Side-chain swaps in a minibinder against a phenylacetic acid degradation-related protein

A binder at this site had to cover small nonpolar patches while accommodating the charged and polar groups beside them, which are costly to bury without a partner. The target was a bacterial phenylacetic acid degradation-related protein, and the binder a 91-residue miniprotein. All structures and outcomes described here were computed, with each predicted complex judged at its interface, and none was measured.

Target sequence: MHRIVSEHEERRPRIEAAEFEALIHQTIPLTRILPFRVQELDWGSATIRLLFSDQQLRAGGTINGPTMMTLADTALYAAVLTRIGMEPLAVTSDLTIHFLRKPEPRDLIGRATVLRAGRRIAVGTIEISSVDGPLVAHATGSYALP

Starting binder sequence: DPDDDPNVVTIVRVELGGERFSIHLNAEPIKVFRSGRSLPPSDVTPADAAEAEAYLARLEAAAKDREAAKALIRELERNPNAKVKIWRIRR

Backbone model:
Amino acid sequence: MHRIVSEHEERRPRIEAAEFEALIHQTIPLTRILPFRVQELDWGSATIRLLFSDQQLRAGGTINGPTMMTLADTALYAAVLTRIGMEPLAVTSDLTIHFLRKPEPRDLIGRATVLRAGRRIAVGTIEISSVDGPLVAHATGSYALP
Amino acid sequence: DPDDDPNVVTIVRVELGGERFSIHLNAEPIKVFRSGRSLPPSDVTPADAAEAEAYLARLEAAAKDREAAKALIRELERNPNAKVKIWRIRR
């Protein structure tokens, strides 16, 4: 069998980890205080580590909600770009998050999975855990695609 | 020239000779990332593949020479064998 198989059928991520990190650090000023690291990219999924910083704390010494929302959004962005490639202008359409536990001042892990990527919108879920620790938040969100 | 504005990030995606790659013009040195193939190897002539590899080598050689890299990007924009998309993002 010698039919041409389109590159889309290989199911490999369309963006590499180093490029995603370069993209967000160059184009999103907030990453200067929220240091994200890609741990893994697969077809339609991403695992993003947020290195802990004191700037993330709320009164009481746990990591604040907005930091977790930013990690969720960044992880979903990475997961979406694994499906659609370098599309810097894809934008969040919505993000709904449930905070399940107060996160201790440690690194966080965001694991995003794309549920559907259509022509105009991609939808996914995100789980946030403390590194080597429990699930602390769950989110659902969508991206508007260019 | 928006490519000289320190508040503008320029990213270029190129499909050429069956290759897909991105140029991050604001990185120091300038970074080129290969992001997969745009055509199966069987659909690419040796001449087309050689053209892509030659440009990748020239871009790598220009990594510390912003004006040379910009000139190569302009050359690629005029190349009928290349598909080029440029984002200029104000931050």

The binder's four strands faced a target helix bearing Ala18, Glu19, Ala22, Leu23, Gln26 and Thr27, and a target loop bearing Met86, Glu87, Pro88 and Leu89. Each variant carried two swaps in the binder and was compared with the working design, the best found up to that point.

The first variant was p.Ala69Met + p.Lys85Arg. Helical Ala69 had no steady target contact, and Lys85, on the fourth strand, grazed target Glu87. With these swaps made, predicted recognition of the target deteriorated sharply. No reliable pose emerged, and the slight original contacts did not explain why.

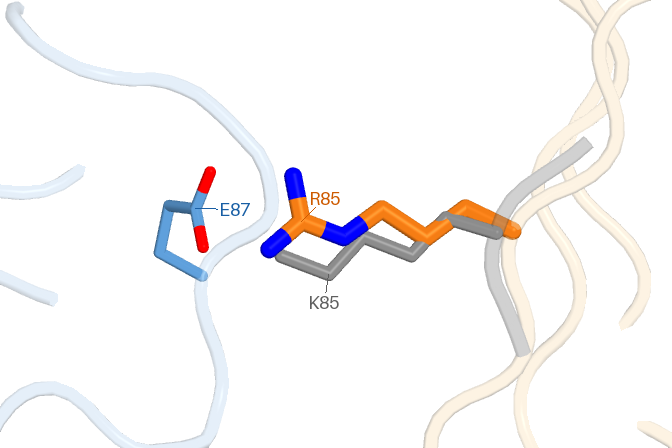
The p.Lys85Arg swap near target Glu87, overlaid on the earlier pose, with the old side chain gray, the new one orange and target residues blue. The close-ups each come from a single predicted structure, whose polar contacts are dashed; the discussion ignores those that don't recur across predictions.

In p.Phe33Leu + p.Ser38Met, the third strand lost a ring that rested on target Ala18, Glu19 and Ala22, while loop residue Ser38 had no regular partner. Following the swaps, the modelled complex was far less stable. Its pose was uncertain, but leucine may have covered the flat, alanine-rich helix face less well.

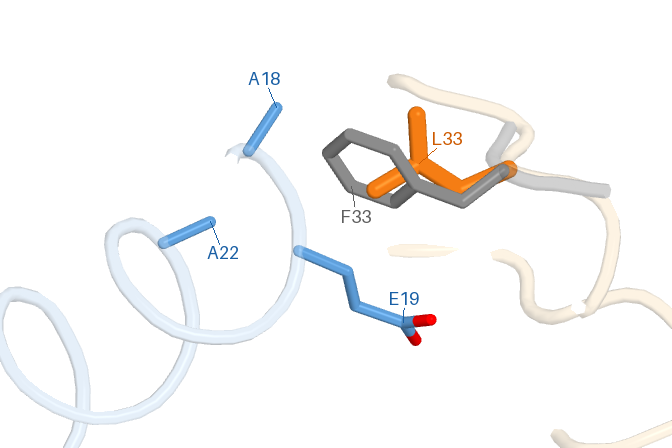
The p.Phe33Leu swap, overlaid on the earlier pose, with target Ala18, Glu19 and Ala22.

Next came p.Ser35Lys + p.Trp87Asn. Ser35, on the third strand, brushed target Arg14 and Glu19, and Trp87, on the fourth, lay across the target loop from Met86 to Leu89. Predicted binding fell far below that of the working design. No dependable pose was found, perhaps because small, polar asparagine could not replace the broad indole surface.

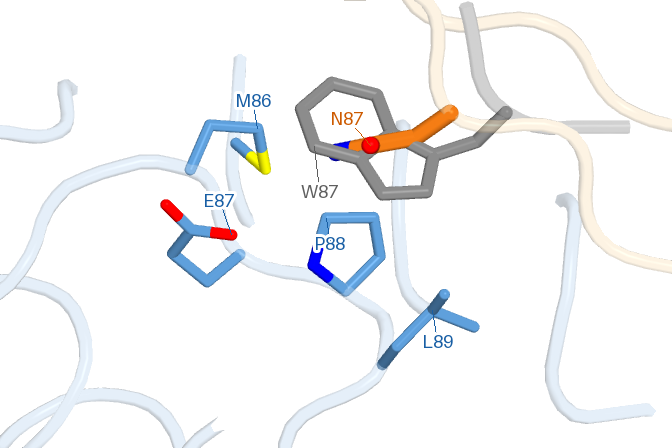
The p.Trp87Asn swap with target Met86, Glu87, Pro88 and Leu89.

The pair p.Ser22Glu + p.Arg37Gln altered a second-strand serine hydrogen-bonded to target Glu19 and a loop arginine barely reaching target Glu7. Computed affinity stood far below that of the working design. The binder could not be placed with confidence, and setting one carboxylate against another was a likely cause.

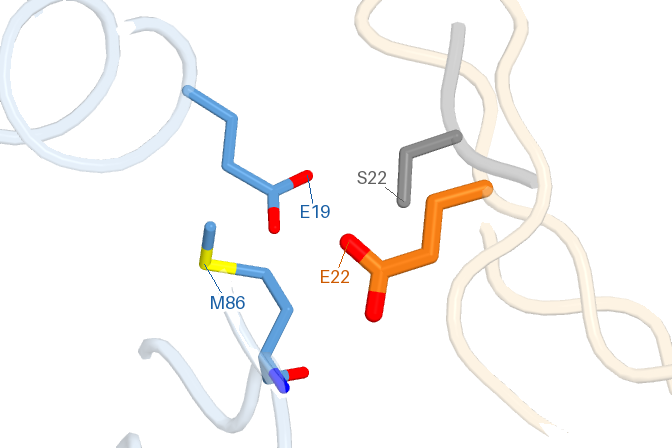
The p.Ser22Glu swap with target Glu19 and Met86.

With p.Ile11Tyr + p.Arg37Glu, a first-strand isoleucine packed against target Met86 was replaced, and the charge near target Glu7 was reversed. The modelled interface was much less stable. No convincing pose remained, so crowding by tyrosine and repulsion between glutamates were both only possibilities.

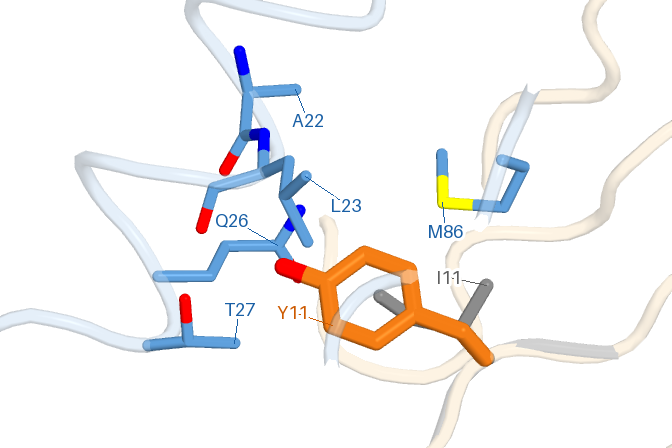
The p.Ile11Tyr swap, overlaid on the earlier pose, with target Ala22, Leu23, Gln26, Thr27 and Met86.

The variant p.Arg13Lys + p.Ser38His changed the non-contacting Ser38 and first-strand Arg13, which donated a hydrogen bond to the backbone of target Met86 and formed a salt bridge with target Glu87. Against the working design, it was predicted to bind far more weakly. Its placement was unresolved. Lysine retained the charge, which suggested that charge alone did not secure this position, although His38 could also have been responsible.

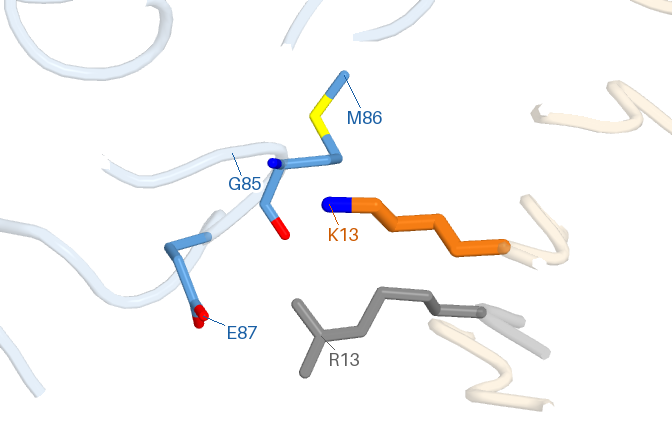
The p.Arg13Lys swap with target Gly85, Met86 and Glu87.

In p.Ser22Gly + p.Phe33Trp, the hydroxyl bonded to target Glu19 was removed and the ring over target Ala18 and Ala22 was enlarged. Recognition was expected to deteriorate greatly. No credible pose resulted. Glycine tends to destabilize strands, and the indole may have been too large for the space.

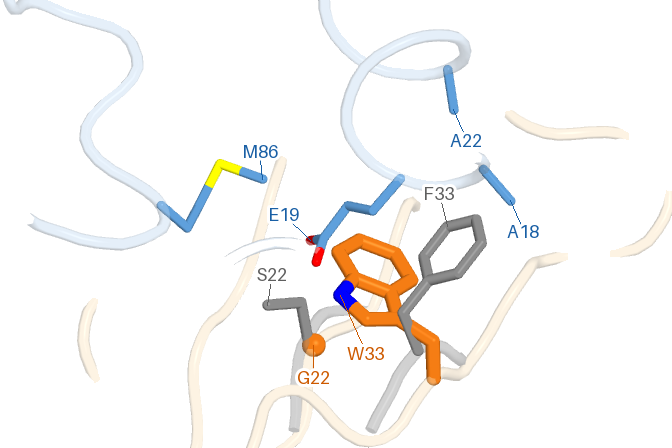
The p.Phe33Trp and p.Ser22Gly swaps, overlaid on the earlier pose, with target Ala18, Glu19, Ala22 and Met86.

The swaps p.Ile11Ala + p.Asp43Glu shortened the side chain against target Met86 and lengthened a loop residue with no lasting target contact. The resulting complex was predicted to be much less stable. It had no well-defined pose, possibly because alanine left a gap beside the methionine.

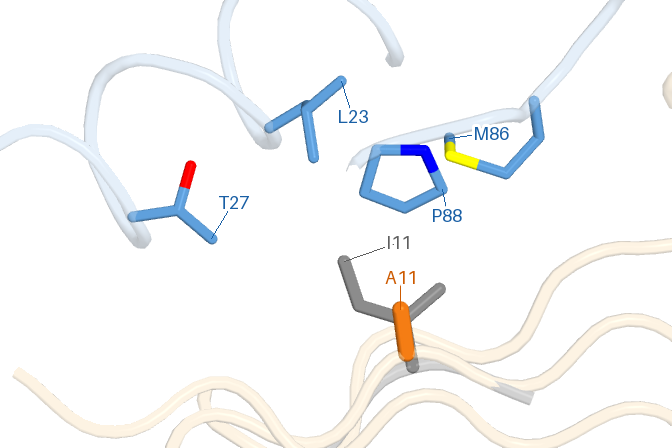
The p.Ile11Ala swap, overlaid on the earlier pose, with target Leu23, Thr27, Met86 and Pro88.

For p.Ser35Asn + p.Leu39Ile, the serine lay at the edge of target Arg14 and Glu19, and the loop leucine had no steady partner. Modelled binding deteriorated steeply. These mild swaps left no trustworthy pose, a result the contacts did not account for.

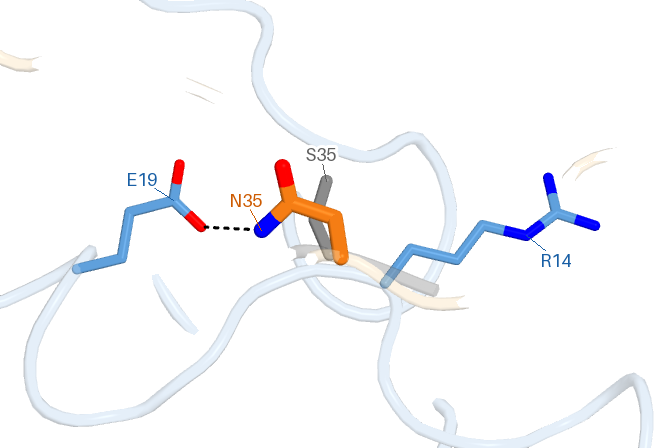
The p.Ser35Asn swap with target Arg14 and Glu19.

The variant p.Val9Ala + p.Ser35Phe trimmed a first-strand valine packed on target Gln26 and Thr27, and replaced the serine near target Arg14 and Glu19. Predicted affinity stood well below that of the working design, without a reliable pose. Lost packing may have contributed, as may limited room at position 35, where every replacement was larger than serine.

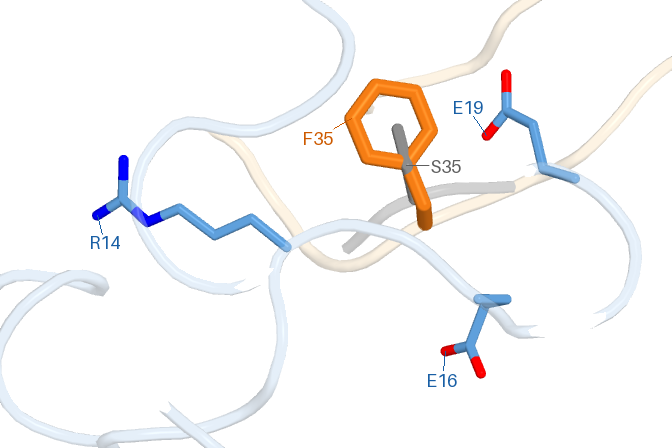
The p.Ser35Phe swap, overlaid on the earlier pose, with target Arg14, Glu16 and Glu19.

In p.Val9Leu + p.Arg34Glu, the valine on target Gln26 and Thr27 was enlarged, and a third-strand arginine skimming target Glu16 became acidic. The computed interface was far less stable, and its geometry was uncertain. Valine's compact, branched shape may have suited the spot better, or the new glutamate may have been repelled.

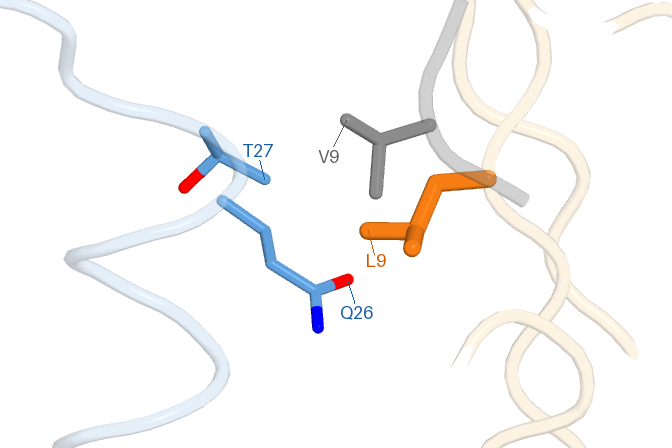
The p.Val9Leu swap with target Gln26 and Thr27.

The pair p.Ser22Met + p.Trp87Val replaced both the hydrogen-bond donor to target Glu19 and the indole on the target loop. The variant was predicted to bind much more weakly than the working design. No firm pose was obtained. Methionine has no hydroxyl to offer, and valine was probably too small to span the loop.

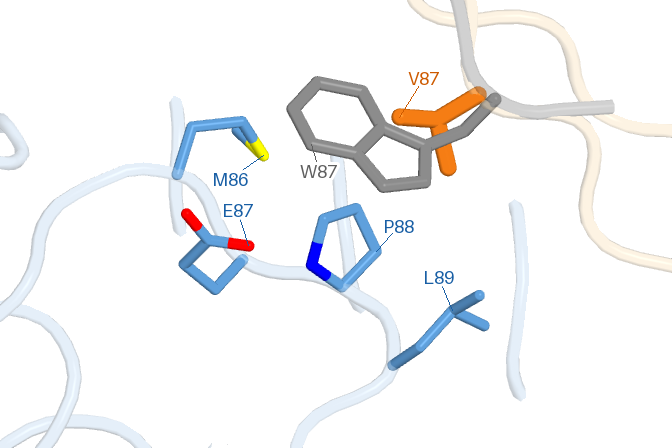
The p.Trp87Val swap, overlaid on the earlier pose, with target Met86, Glu87, Pro88 and Leu89.

In p.Glu53Arg + p.Ile89Phe, helical Glu53 had no steady target contact, while fourth-strand Ile89 packed on target Pro88 and Leu89. With the swaps made, predicted recognition deteriorated. Arg53 gained no partner, and Phe89 kept the loop contacts while adding target Thr27. However, binder Val9 lost Thr27, and binder His24 lost its hydrogen bond and packing with target Glu19, suggesting that the larger ring displaced neighboring contacts.

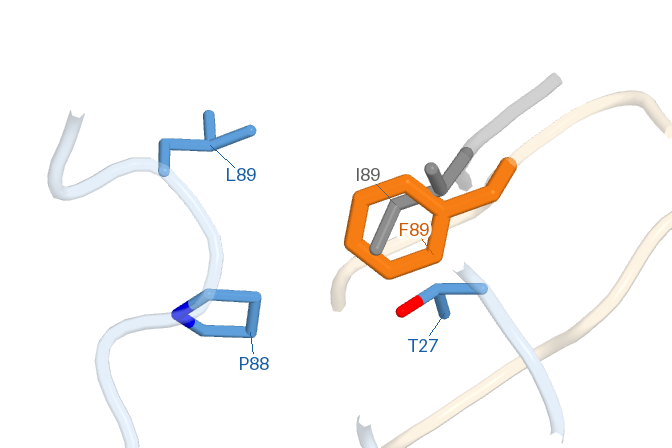
The p.Ile89Phe swap with target Thr27, Pro88 and Leu89.

The variant p.Asn26Gln + p.Ile89Arg altered a second-strand asparagine that grazed target Gln26, along with the isoleucine on target Pro88 and Leu89. Following these swaps, the modelled complex was far less stable. It lacked a dependable pose, and a long, charged arginine was plausibly a poor match for that nonpolar patch.

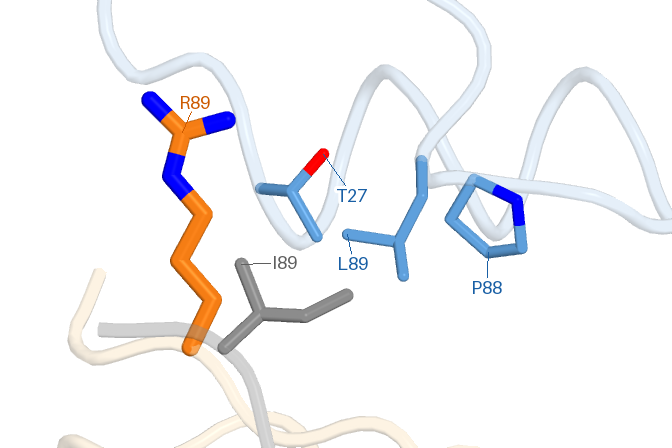
The p.Ile89Arg swap with target Thr27, Pro88 and Leu89.

Next was p.His24Phe + p.Ala69Met. Second-strand His24 formed hydrogen bonds with target Glu19 and Gln26 and packed on Glu19, whereas Ala69 had no regular contact. Predicted binding improved, and this variant became the working design. Phe24 gave up the hydrogen bonds but packed on target Glu19, Ala22, Leu23 and Met86, bridging helix and loop. Met69 still had no partner, so nonpolar burial by the ring was the likelier explanation, although neither swap was tested alone.

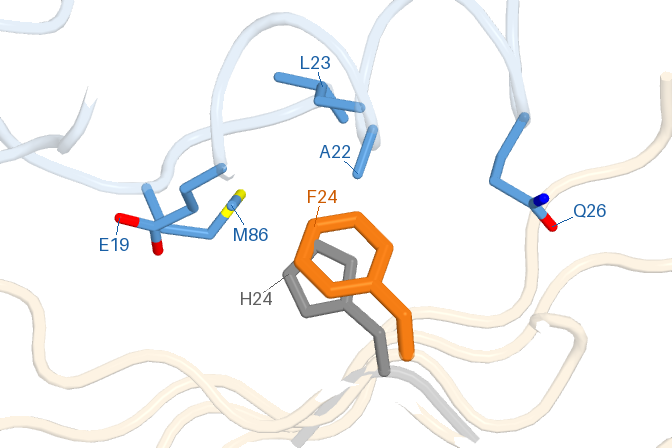
The p.His24Phe swap with target Glu19, Ala22, Leu23, Gln26 and Met86.

On that background, p.Asn26Asp + p.Phe33His changed the asparagine beside target Gln26 and the ring on target Ala18, Glu19 and Ala22. Computed affinity stood far below that of the working design. Asp26 still only grazed Gln26, and His33 no longer reached Ala22. The backbone of binder Ala27 gained a hydrogen bond to target Gln26, but binder Trp87 lost its packing on target Glu87. As with leucine and tryptophan, histidine may have fitted the helix less closely than phenylalanine.

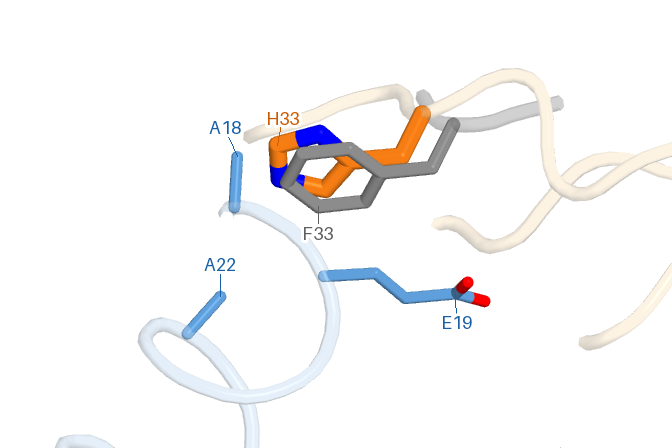
The p.Phe33His swap with target Ala18, Glu19 and Ala22.

The pair p.Arg13His + p.Ala27Pro replaced the arginine bonded to target Met86 and Glu87 and a loop alanine barely in contact with target Gln26. The modelled interface was more stable, and both swaps joined the working design. His13 packed on Met86 without arginine's polar bonds, and Pro27 packed on Gln26. Binder Lys85 took over the salt bridge to target Glu87, and binder Arg20 and Ser22 gained packing on target Arg14 and Glu19, respectively, while Phe24 lost contact with Glu19. Ring packing and a stiffer loop could each have helped.

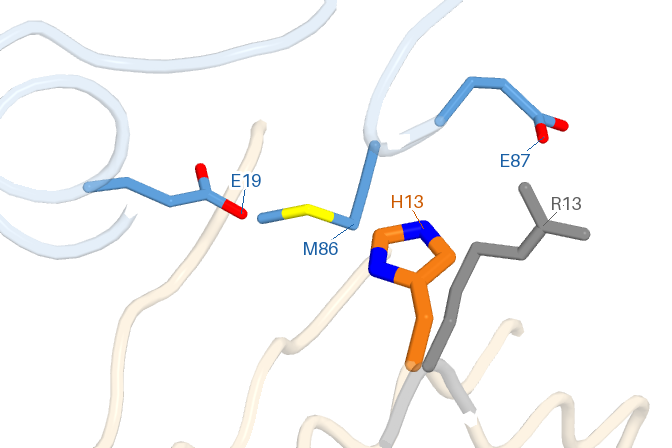
The p.Arg13His swap with target Glu19, Met86 and Glu87.

In p.Ser22Ala + p.Phe24Ile, the serine had bonded to and packed on target Glu19, and the phenylalanine had covered target Ala22, Leu23 and Met86. Against the working design, the variant was predicted to bind far more weakly. No secure pose was found. Alanine could not supply the hydrogen bond, and isoleucine may have lacked the reach to join helix and loop.

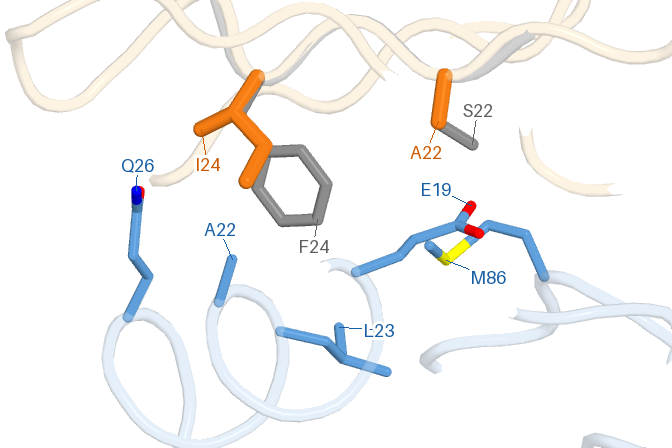
The p.Phe24Ile and p.Ser22Ala swaps, overlaid on the earlier pose, with target Glu19, Ala22, Leu23, Gln26 and Met86.

The variant p.Ser22Thr + p.Trp87Tyr changed the serine on target Glu19 and the tryptophan on target Met86, Pro88 and Leu89. Predicted recognition deteriorated. Thr22 kept the hydrogen bond but packed on Met86 instead of Glu19. Tyr87 retained Pro88 and Leu89, but traded its packing on Met86 for hydrogen bonds to that residue's backbone and to target Glu87. Such bonds compete with water and may not have repaid the lost indole surface.

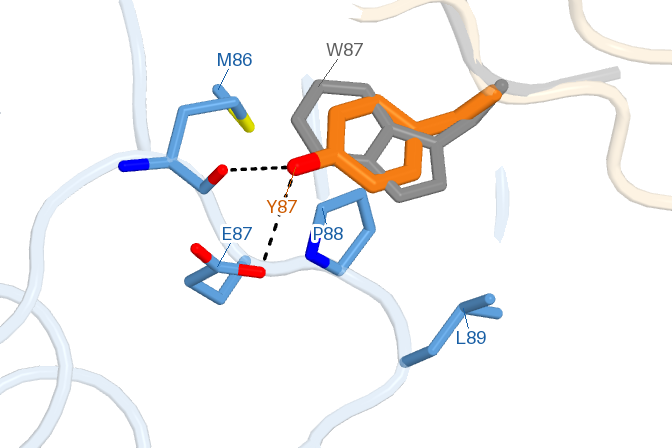
The p.Trp87Tyr swap with target Met86, Glu87, Pro88 and Leu89.

The best design overall carried p.Arg13His + p.His24Phe + p.Ala27Pro + p.Ala69Met. It was predicted to bind far better than the starting design, with a confidently modelled interface.

Final binder sequence: DPDDDPNVVTIVHVELGGERFSIFLNPEPIKVFRSGRSLPPSDVTPADAAEAEAYLARLEAAAKDREAMKALIRELERNPNAKVKIWRIRR

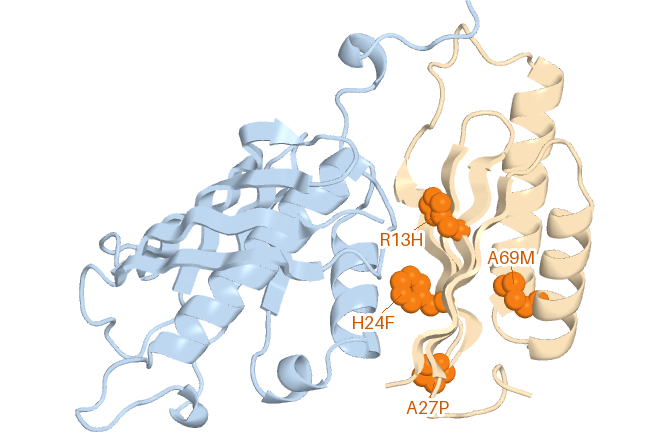
The final complex, with the target pale blue, the binder pale orange and side chains that differ from the start shown as orange spheres.

Because swaps came in pairs, preferences at single positions remained inferences. The predictions favored close, mostly nonpolar packing around target Met86, supplied by binder Ile11, His13, Phe24 and Trp87. Phe24 also reached target Ala22 and Leu23, and Phe33 covered the helix at target Ala18, Glu19 and Ala22. Trp87 and Ile89 suited target Pro88 and Leu89, while compact Val9 and Pro27 suited target Gln26. Among polar groups, the favored design kept small hydroxyls at Ser22 and Ser35 for target Glu19, Lys85 for target Glu87, and Arg91 for the backbone of target Gln26. It tolerated binder Arg20, Arg37 and Arg91 near the like charges of target Arg14, Arg12 and Arg32. The predictions disfavored variants that shrank Phe24 or Trp87, replaced Phe33, resized Val9, Ile11 or Ile89, removed the hydroxyl at position 22, or placed acids near the target's glutamates.